# Mutations in a minibinder designed against an actinomycete single-strand binding protein

The target is a single-strand binding protein from Actinomycetes, possibly one domain of the full protein. The binding site consists of β-strands and adjoining loops, with exposed aromatic side chains flanked by polar and basic ones.

Target sequence: MTIPTQMSLTGFIATAPQLTFGQNGVARLHTRVGVDQYRQETDGGWTKLDPTFHDLVMFHTRAERAYGRFQVGDQIIASGYVHEFERTRNGASEMREQFVAKRMGHDPDRTKYEIHRRQPDHTPEPPGPGATPPTLHAV

Starting minibinder (71 residues): QTAMEKLVDESLKEAKENNYYVTFRVKDGDDELTLSYRPDFDYDQGYTVKNFIYNEFPTDDFTVEVEFEPA

The predicted pose of the binder on its target:
Amino acid sequence: MTIPTQMSLTGFIATAPQLTFGQNGVARLHTRVGVDQYRQETDGGWTKLDPTFHDLVMFHTRAERAYGRFQVGDQIIASGYVHEFERTRNGASEMREQFVAKRMGHDPDRTKYEIHRRQPDHTPEPPGPGATPPTLHAV
Amino acid sequence: QTAMEKLVDESLKEAKENNYYVTFRVKDGDDELTLSYRPDFDYDQGYTVKNFIYNEFPTDDFTVEVEFEPA
Repeated sequence: MTIPTQMSLTGFIATAPQLTFGQNGVARLHTRVGVDQYRQETDGGWTKLDPTFHDLVMFHTRAERAYGRFQVGDQIIASGYVHEFERTRNGASEMREQFVAKRMGHDPDRTKYEIHRRQPDHTPEPPGPGATPPTLHAV
Repeated sequence: QTAMEKLVDESLKEAKENNYYVTFRVKDGDDELTLSYRPDFDYDQGYTVKNFIYNEFPTDDFTVEVEFEPA
């Protein structure tokens, strides 16, 4: 048995996540993820370039949960795969791609946050409905 | 299970079994979506394909065509 792996995308949430529902009632989250870019110079230094931006989507229950847990500016790590497709309208074609995230989390290397851990003698209380996304510096 | 869902599932299975690339062409009037996959898909890709189509087309007025190509 080999190690089951997925691709990863590391960056920041660039647009407010949008939650929609398809014909079958399945949720879809959409956001844009910014990825910082760098160029190595001949003198051994690095120059920061403008970020590139990429579509990220999630489906189903994980999308509904992520909608309440991520906002513009959050530093994230997502695992999943790239979905490529072509869209043609009135004879005009465009090649597009999006990252389909199976998992998404906040990046602890780039953001401080607290984890509410389940204690052995305590049943965790579920988050309340309609709660704002957690702030990464809240107690 | 809808006819689109059955077609997608059967086509992904056929492509995997025969080592084919598979292309789905989803059309509604002049709006066309082309999806192409390698034969070694995982289970989640099939679910993603169907949900992607349902999210891009608001009604069942689309058609789906399938094309295979040996890998």

All structures and binding outcomes described here are computed rather than measured.

In the starting design, the binder's second strand pairs with the target backbone at Glu86 and Thr88. Its second helix lies across target Phe59, Tyr81, His83 and Phe85 and reaches the target loop containing Gln23 and Asn24. Every mutation is in the binder and is made on the best design so far, initially the starting design.

## Design 1: Tyr37Lys, Asp42Tyr, Asn51Ser

As a result of Tyr37Lys, Asp42Tyr and Asn51Ser, predicted affinity decreases sharply. Originally, Tyr37 hydrogen-bonds to target His83, Asp42 forms a salt bridge with target Lys102, and Asn51 contacts target Asn24, Val26 and Phe59. The variant cannot be placed reliably, and no single mutation can be blamed. None is kept.

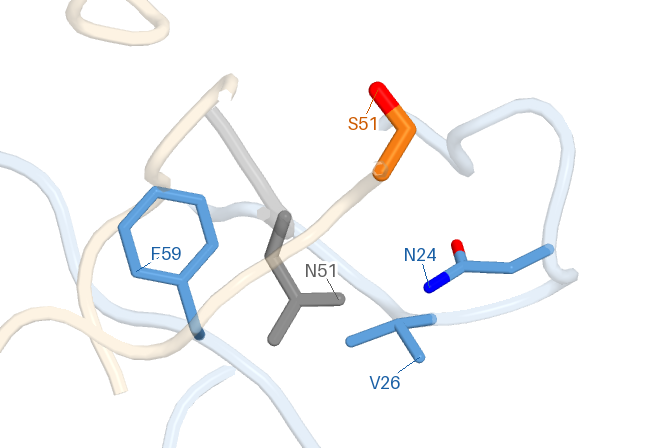
Asn51Ser overlaid on the earlier design's pose, with the old side chain in gray, the new one in orange, and target Asn24, Val26 and Phe59 in blue. Dashes in these pictures mark polar contacts in a single prediction; the text counts only contacts that most of the models share.

## Design 2: Asp30Thr, Gln45Ser

With Asp30Thr and Gln45Ser in place, the binder is predicted to roughly match the starting design. Thr30 retains the backbone hydrogen bond to target Asn90 and replaces packing there with another hydrogen bond, while Ser45 loses the glutamine's contact with target Tyr81. These effects may be minor or may cancel. Neither mutation is retained.

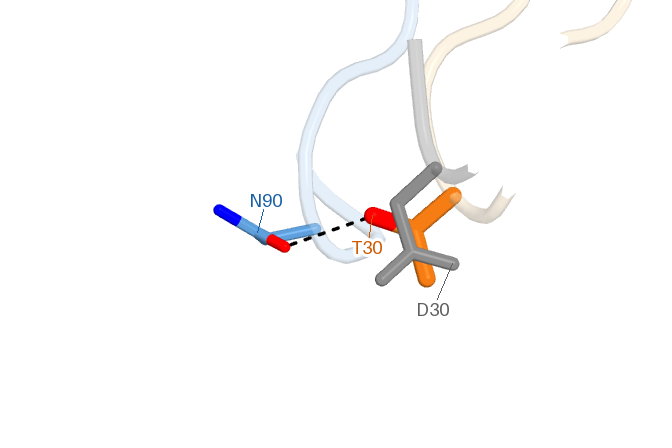
Asp30Thr beside target Asn90.

## Design 3: Tyr54Arg

Tyr54Arg, compared with the starting design, gives weaker predicted binding and is discarded. Tyr54 rests against target Gln23 and Asn24 and shares a backbone hydrogen bond with Gln23. The variant's pose is uncertain, but a flexible, charged chain plausibly covers this loop less well than a flat ring.

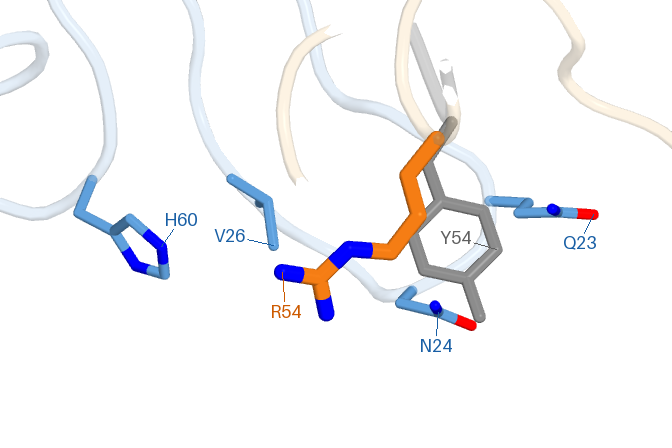
Tyr54Arg with target Gln23, Asn24, Val26 and His60.

## Design 4: Gln45Leu, Asn51Leu, Tyr54Asn

Of the starting design and the Gln45Leu, Asn51Leu, Tyr54Asn variant, the better predicted binder is the starting design, which stays. Gln45 originally touches target Tyr81. Leucine cannot reproduce a side-chain hydrogen bond from Asn51 to target Asn24, and Asn54 lacks the ring that meets the target loop. Without a dependable pose, these remain possible causes only.

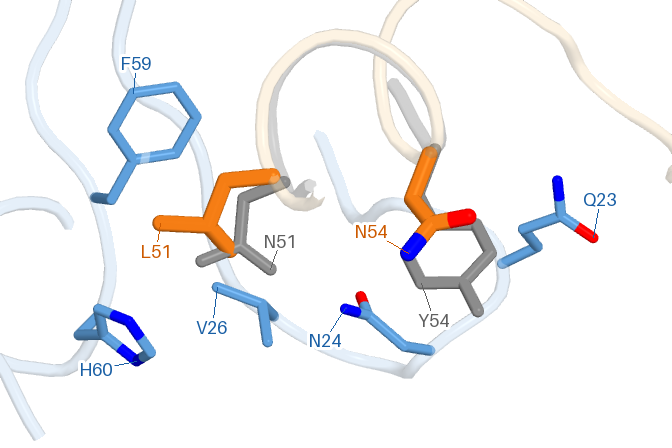
Asn51Leu and Tyr54Asn with target Gln23, Asn24, Val26, Phe59 and His60.

## Design 5: Leu33Val, Asn51Gln, Tyr54Arg

Relative to the starting design, Leu33Val, Asn51Gln and Tyr54Arg make a poorer predicted binder and are dropped. Valine shortens a side chain that reaches target Phe85 and Arg87, and glutamine lengthens one that bonds to target Asn24. The new contacts are unresolved, but Tyr54Arg is unfavorable alone and could account for the decline.

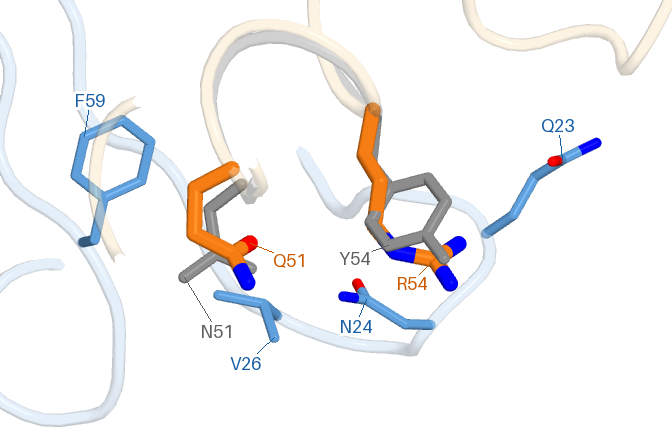
Asn51Gln and Tyr54Arg with target Gln23, Asn24, Val26 and Phe59.

## Design 6: Asp31Glu

After Asp31Glu, predicted affinity holds. Asp31, on the second strand, forms a salt bridge with target Arg87, whereas the longer glutamate pairs with and leans against target Arg89. Exchanging one arginine partner for another appears to be an even trade, and Asp31 stays.

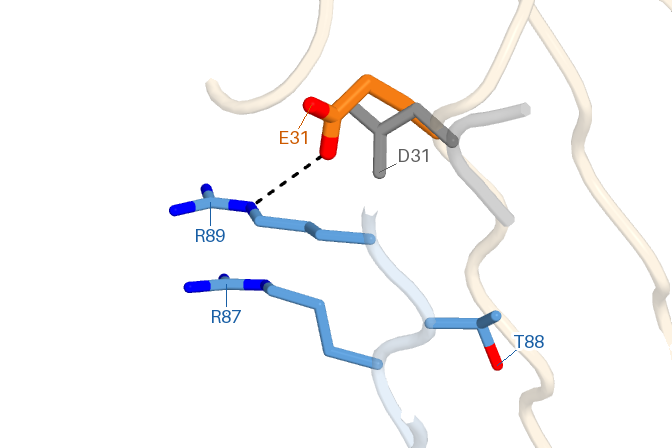
Asp31Glu with target Arg87, Thr88 and Arg89.

## Design 7: Tyr54Lys

With Tyr54Lys in place, the binder is predicted to underperform the best design so far. Lysine still touches target Asn24 but loses both the packing and the backbone hydrogen bond with target Gln23. Binder Asn51 switches its hydrogen bond from target Asn24 to His60, and binder Thr48 gains contact with target His83. This suggests that the tyrosine, which is kept, helps position the helix.

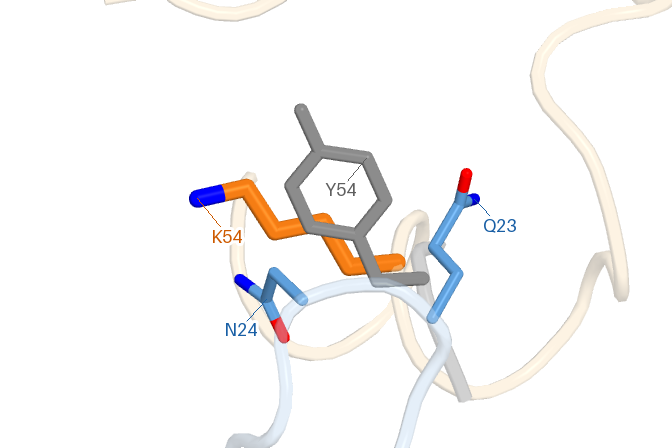
Tyr54Lys beside target Gln23 and Asn24.

## Design 8: Asp44Glu

Set against the best design so far, Asp44Glu gives about equal predicted binding and is not adopted. Asp44, in the loop before the second helix, forms a salt bridge with target Lys102, which the glutamate only grazes. That ion pair therefore seems to contribute little, as is common for charges exposed to water.

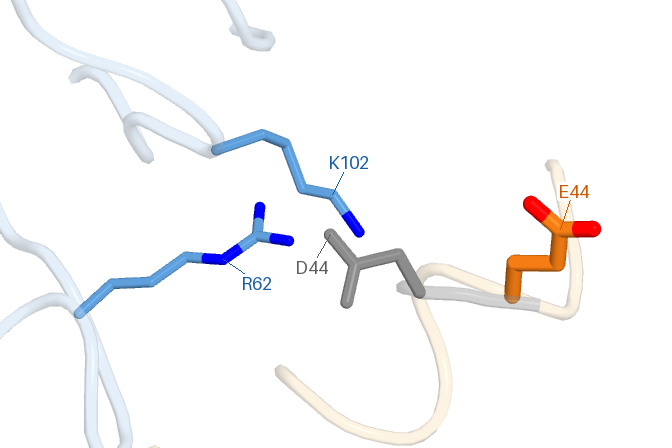
Asp44Glu with target Arg62 and Lys102.

## Design 9: Tyr54Gln, Glu56Asp

Between the best design so far and the Tyr54Gln, Glu56Asp variant, the prediction favors the former, so neither mutation is kept. Glutamine removes the ring beside target Gln23 and Asn24, and aspartate shortens the acid that pairs with target Arg87. Either could matter, and the variant has no well-defined pose to distinguish them.

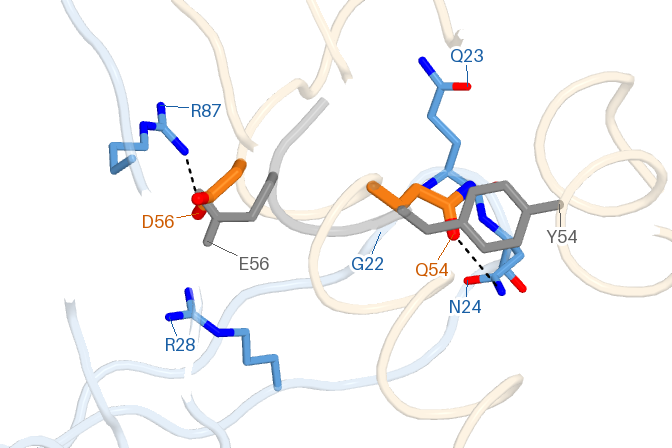
Tyr54Gln and Glu56Asp with target Gly22, Gln23, Asn24, Arg28 and Arg87.

## Design 10: Asp30Phe, Leu33Lys, Tyr54Gln

Relative to the best design so far, Asp30Phe, Leu33Lys and Tyr54Gln make a much poorer predicted binder and are rejected. The original residues contact target Asn90, Phe85 and Arg87, and the Gln23 loop. The new arrangement is uncertain, but Lys33 would put a positive charge beside an aromatic ring and an arginine, possibly compounding the loss of Tyr54.

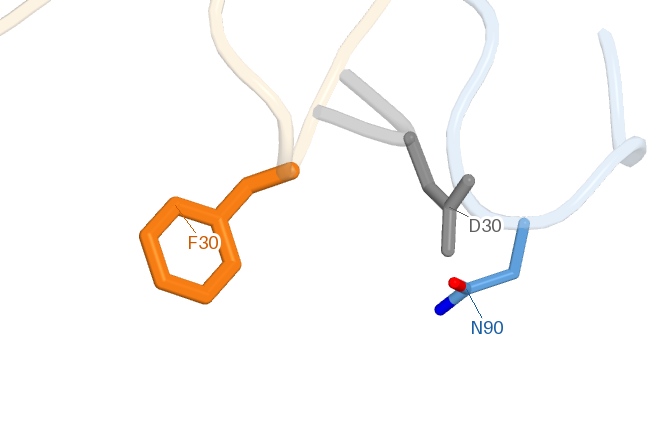
Asp30Phe overlaid on the earlier design's pose, beside target Asn90.

## Design 11: Glu32Gly, Leu35Arg

As a result of Glu32Gly and Leu35Arg, computed affinity falls steeply. Glu32 pairs through its backbone with target Thr88, and Leu35 lies against target Phe85. No reliable pose emerges, although glycine may loosen the strand and arginine may suit the aromatic surface poorly. Both are discarded.

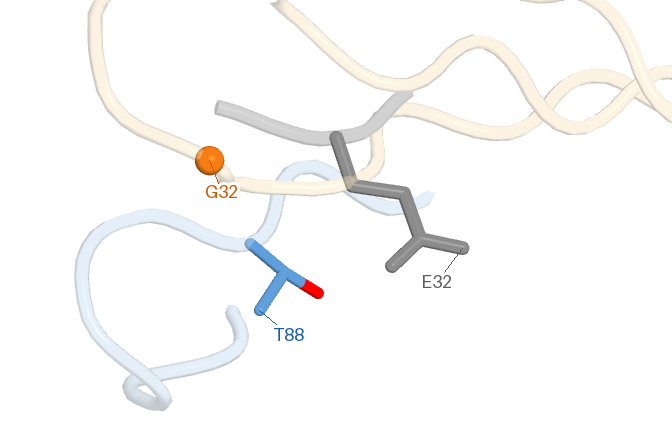
Glu32Gly overlaid on the earlier design's pose, beside target Thr88.

## Design 12: Leu35Met

With Leu35Met in place, the binder is predicted to outbind the best design so far. Leucine contacts target Phe85, whereas methionine settles against target His83. Elsewhere, binder Asp44 stops packing against target Lys102. An unbranched, flexible side chain that remains nonpolar may fit this aromatic strand more comfortably. Leu35Met is carried forward.

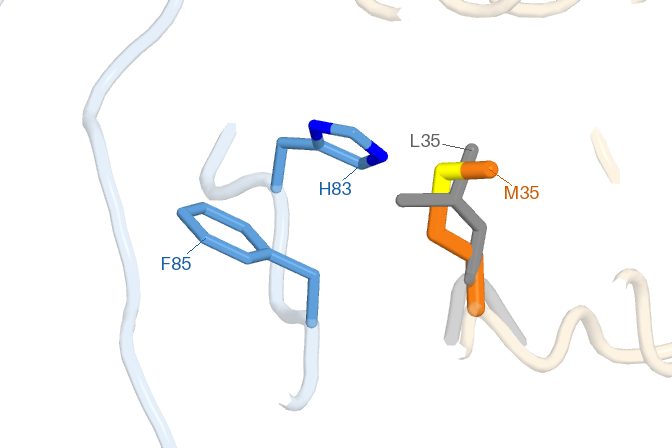
Leu35Met with target His83 and Phe85.

## Design 13: Pro58Asn, Asp60Leu

Pro58Asn and Asp60Leu, compared with the Leu35Met design, leave predicted binding about the same. Both follow the second helix. Asn58 gains a backbone hydrogen bond to target Gln23, which proline scarcely reaches, while Leu60 exchanges such a bond for packing. The changes may offset each other, and neither is kept.

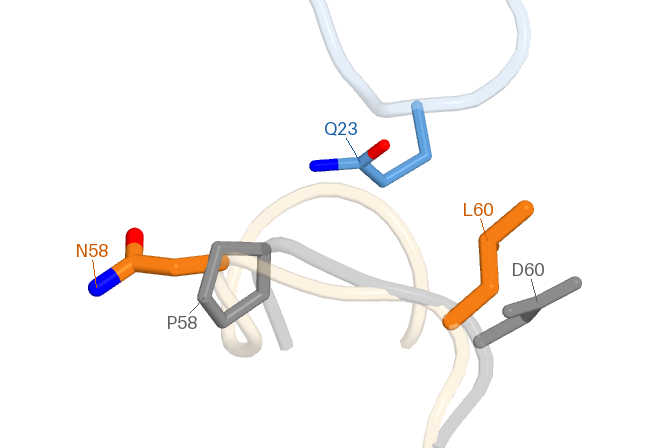
Pro58Asn and Asp60Leu beside target Gln23.

## Design 14: Phe52Met, Phe57Asp

Of the best design so far and the Phe52Met, Phe57Asp variant, the former is by far the better predicted binder and stays. Binder Phe52 sits against target His83, Phe85 and Gln98, and the backbone of binder Phe57 bonds to target Gln23. The variant's placement is unclear, and losing both rings could harm the interface, the binder's own fold, or both.

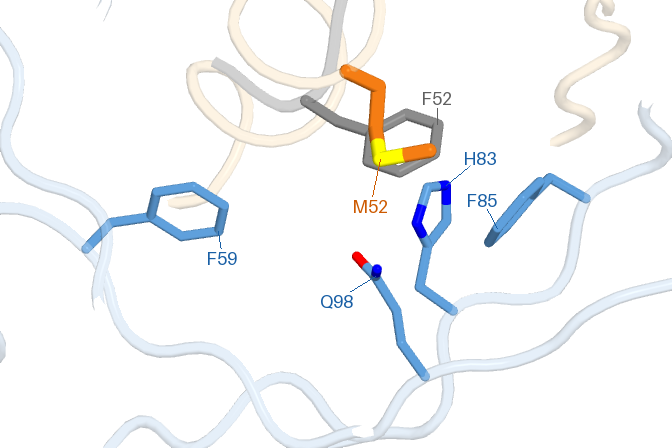
Phe52Met with target Phe59, His83, Phe85 and Gln98.

## Design 15: Tyr54Glu

Relative to the best design so far, Tyr54Glu makes a poorer predicted binder and is dropped. Glutamate keeps contact with target Asn24 and adds a hydrogen bond to it, but loses the tyrosine's packing against target Gln23. The added bond apparently cannot replace the ring's broader coverage.

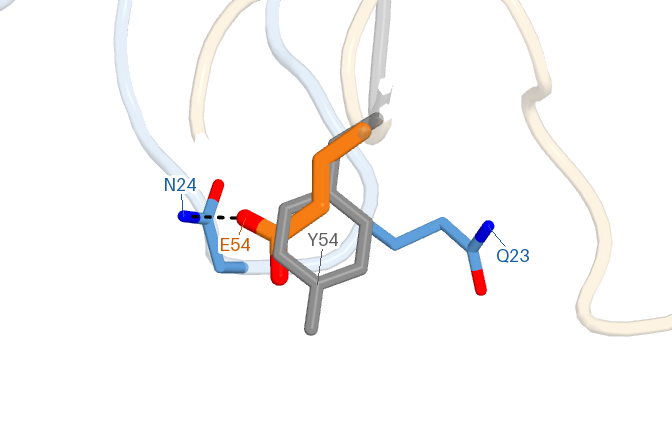
Tyr54Glu beside target Gln23 and Asn24.

## Design 16: Leu33Pro, Phe52Ile, Phe62Trp

As a result of Leu33Pro, Phe52Ile and Phe62Trp, predicted affinity decreases greatly, and none is retained. The complex cannot be modelled with confidence. Proline may distort the strand where Leu33 meets target Phe85 and Arg87, and isoleucine removes the ring facing target His83 and Phe85. Binder Phe62, in a loop, only brushes target Gln23, so its contacts explain little.

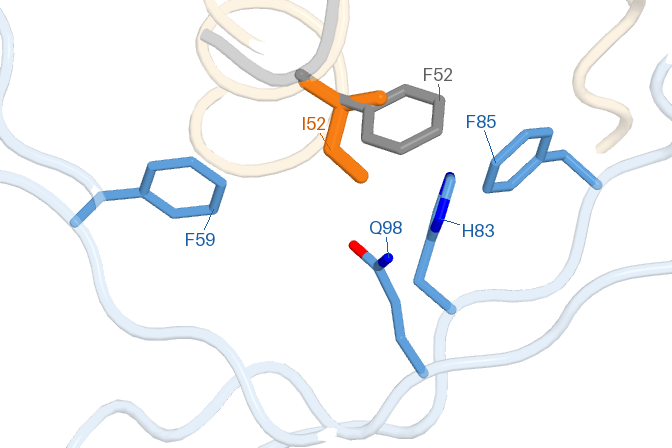
Phe52Ile with target Phe59, His83, Phe85 and Gln98.

## Design 17: Asn55Ser, Glu56Tyr

With Asn55Ser and Glu56Tyr in place, the binder is expected to outbind the best design so far. At the end of the helix, Tyr56 replaces a salt bridge to target Arg87 with packing against it and a hydrogen bond to target Arg89. Ser55 largely gives up the asparagine's contact with target Arg28. Binder Asp31 also loses its salt bridge to target Arg87, and binder Thr48 its packing against target Tyr81. The tyrosine's contacts offer a plausible explanation, but neither mutation is tested alone. Both are carried forward.

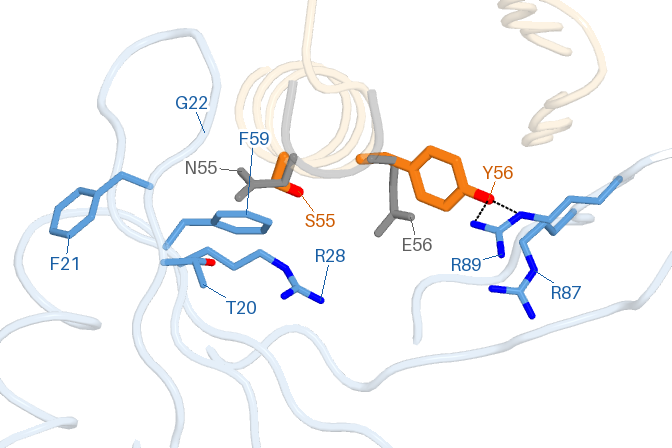
Asn55Ser and Glu56Tyr with target residues including Gly22, Arg28, Phe59, Arg87 and Arg89.

## Design 18: Tyr37His, Asn51Gln, Ser55Asn

Set against the best design so far, Tyr37His, Asn51Gln and Ser55Asn give stronger predicted binding and are kept. His37 loses the tyrosine's hydrogen bond to target His83 and hardly meets it. Gln51 stays against target Val26 and Phe59 without bonding to Asn24, and the restored Asn55 again contacts target Arg28.

Binder Phe52 now also reaches target Phe59 and Val100, and binder Tyr56 packs against target Arg89. Meanwhile, binder Asp30 and Leu33 release target Asn90 and Arg87, respectively. Closer seating of the helix may outweigh these losses, though no single mutation can be credited.

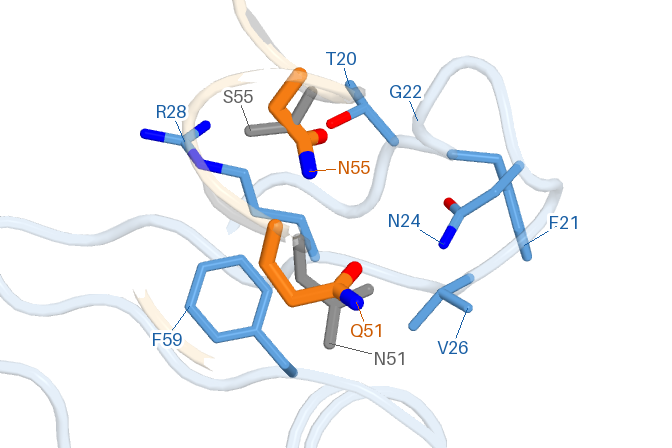
Asn51Gln and Ser55Asn with target residues including Gly22, Asn24, Val26, Arg28 and Phe59.

## Final design: Leu35Met, Tyr37His, Asn51Gln, Glu56Tyr

Design 18 is the best overall. It is predicted to bind far better than the starting design, and its interface is modelled with confidence.

Final sequence: QTAMEKLVDESLKEAKENNYYVTFRVKDGDDELTMSHRPDFDYDQGYTVKQFIYNYFPTDDFTVEVEFEPA

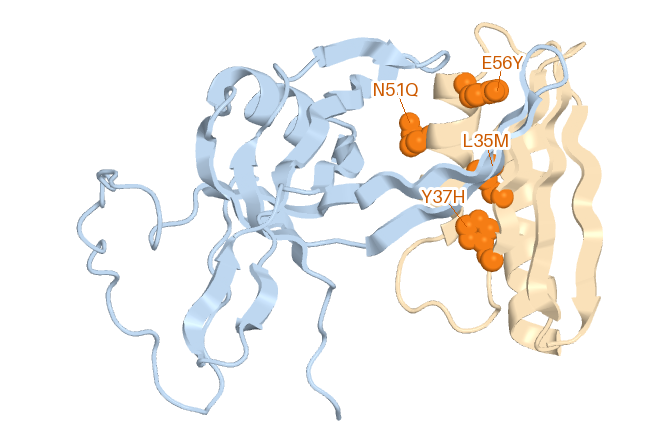
The final complex, with the target in pale blue, the binder in pale orange, and side chains that differ from the start as orange spheres.

## What the predictions favor for this target

The predictions favor a binder helix that presents aromatic side chains. Phe52 occupies the patch formed by target Val57, Phe59, His83, Phe85, Gln98 and Val100. Both designs replacing it fare far worse, although each carries other mutations. Tyr54 covers target Gln23 and Asn24, where arginine, lysine and glutamate are each unfavorable alone. Tyr56 lies against target Arg87 and Arg89, suggesting that these basic residues accept a polar aromatic partner in place of an acid. In support, binder Thr48 hydrogen-bonds to target Tyr81, Gln51 meets target Val26 and Phe59, and the backbone after the helix bonds to target Gln23.

They also favor an intact second strand, with binder positions 32 and 34 paired to the target backbone and nonpolar Leu33 and Met35 facing target Phe85 and His83. Glycine at 32, proline or lysine at 33, and arginine at 35 are best avoided, although each appears only in combination. The conservative exchanges of binder acids at 31 and 44 make little difference, and predicted binding can improve while salt bridges and hydrogen bonds are lost. Well-fitted aromatic and nonpolar packing thus appears to matter more here than added polar contacts.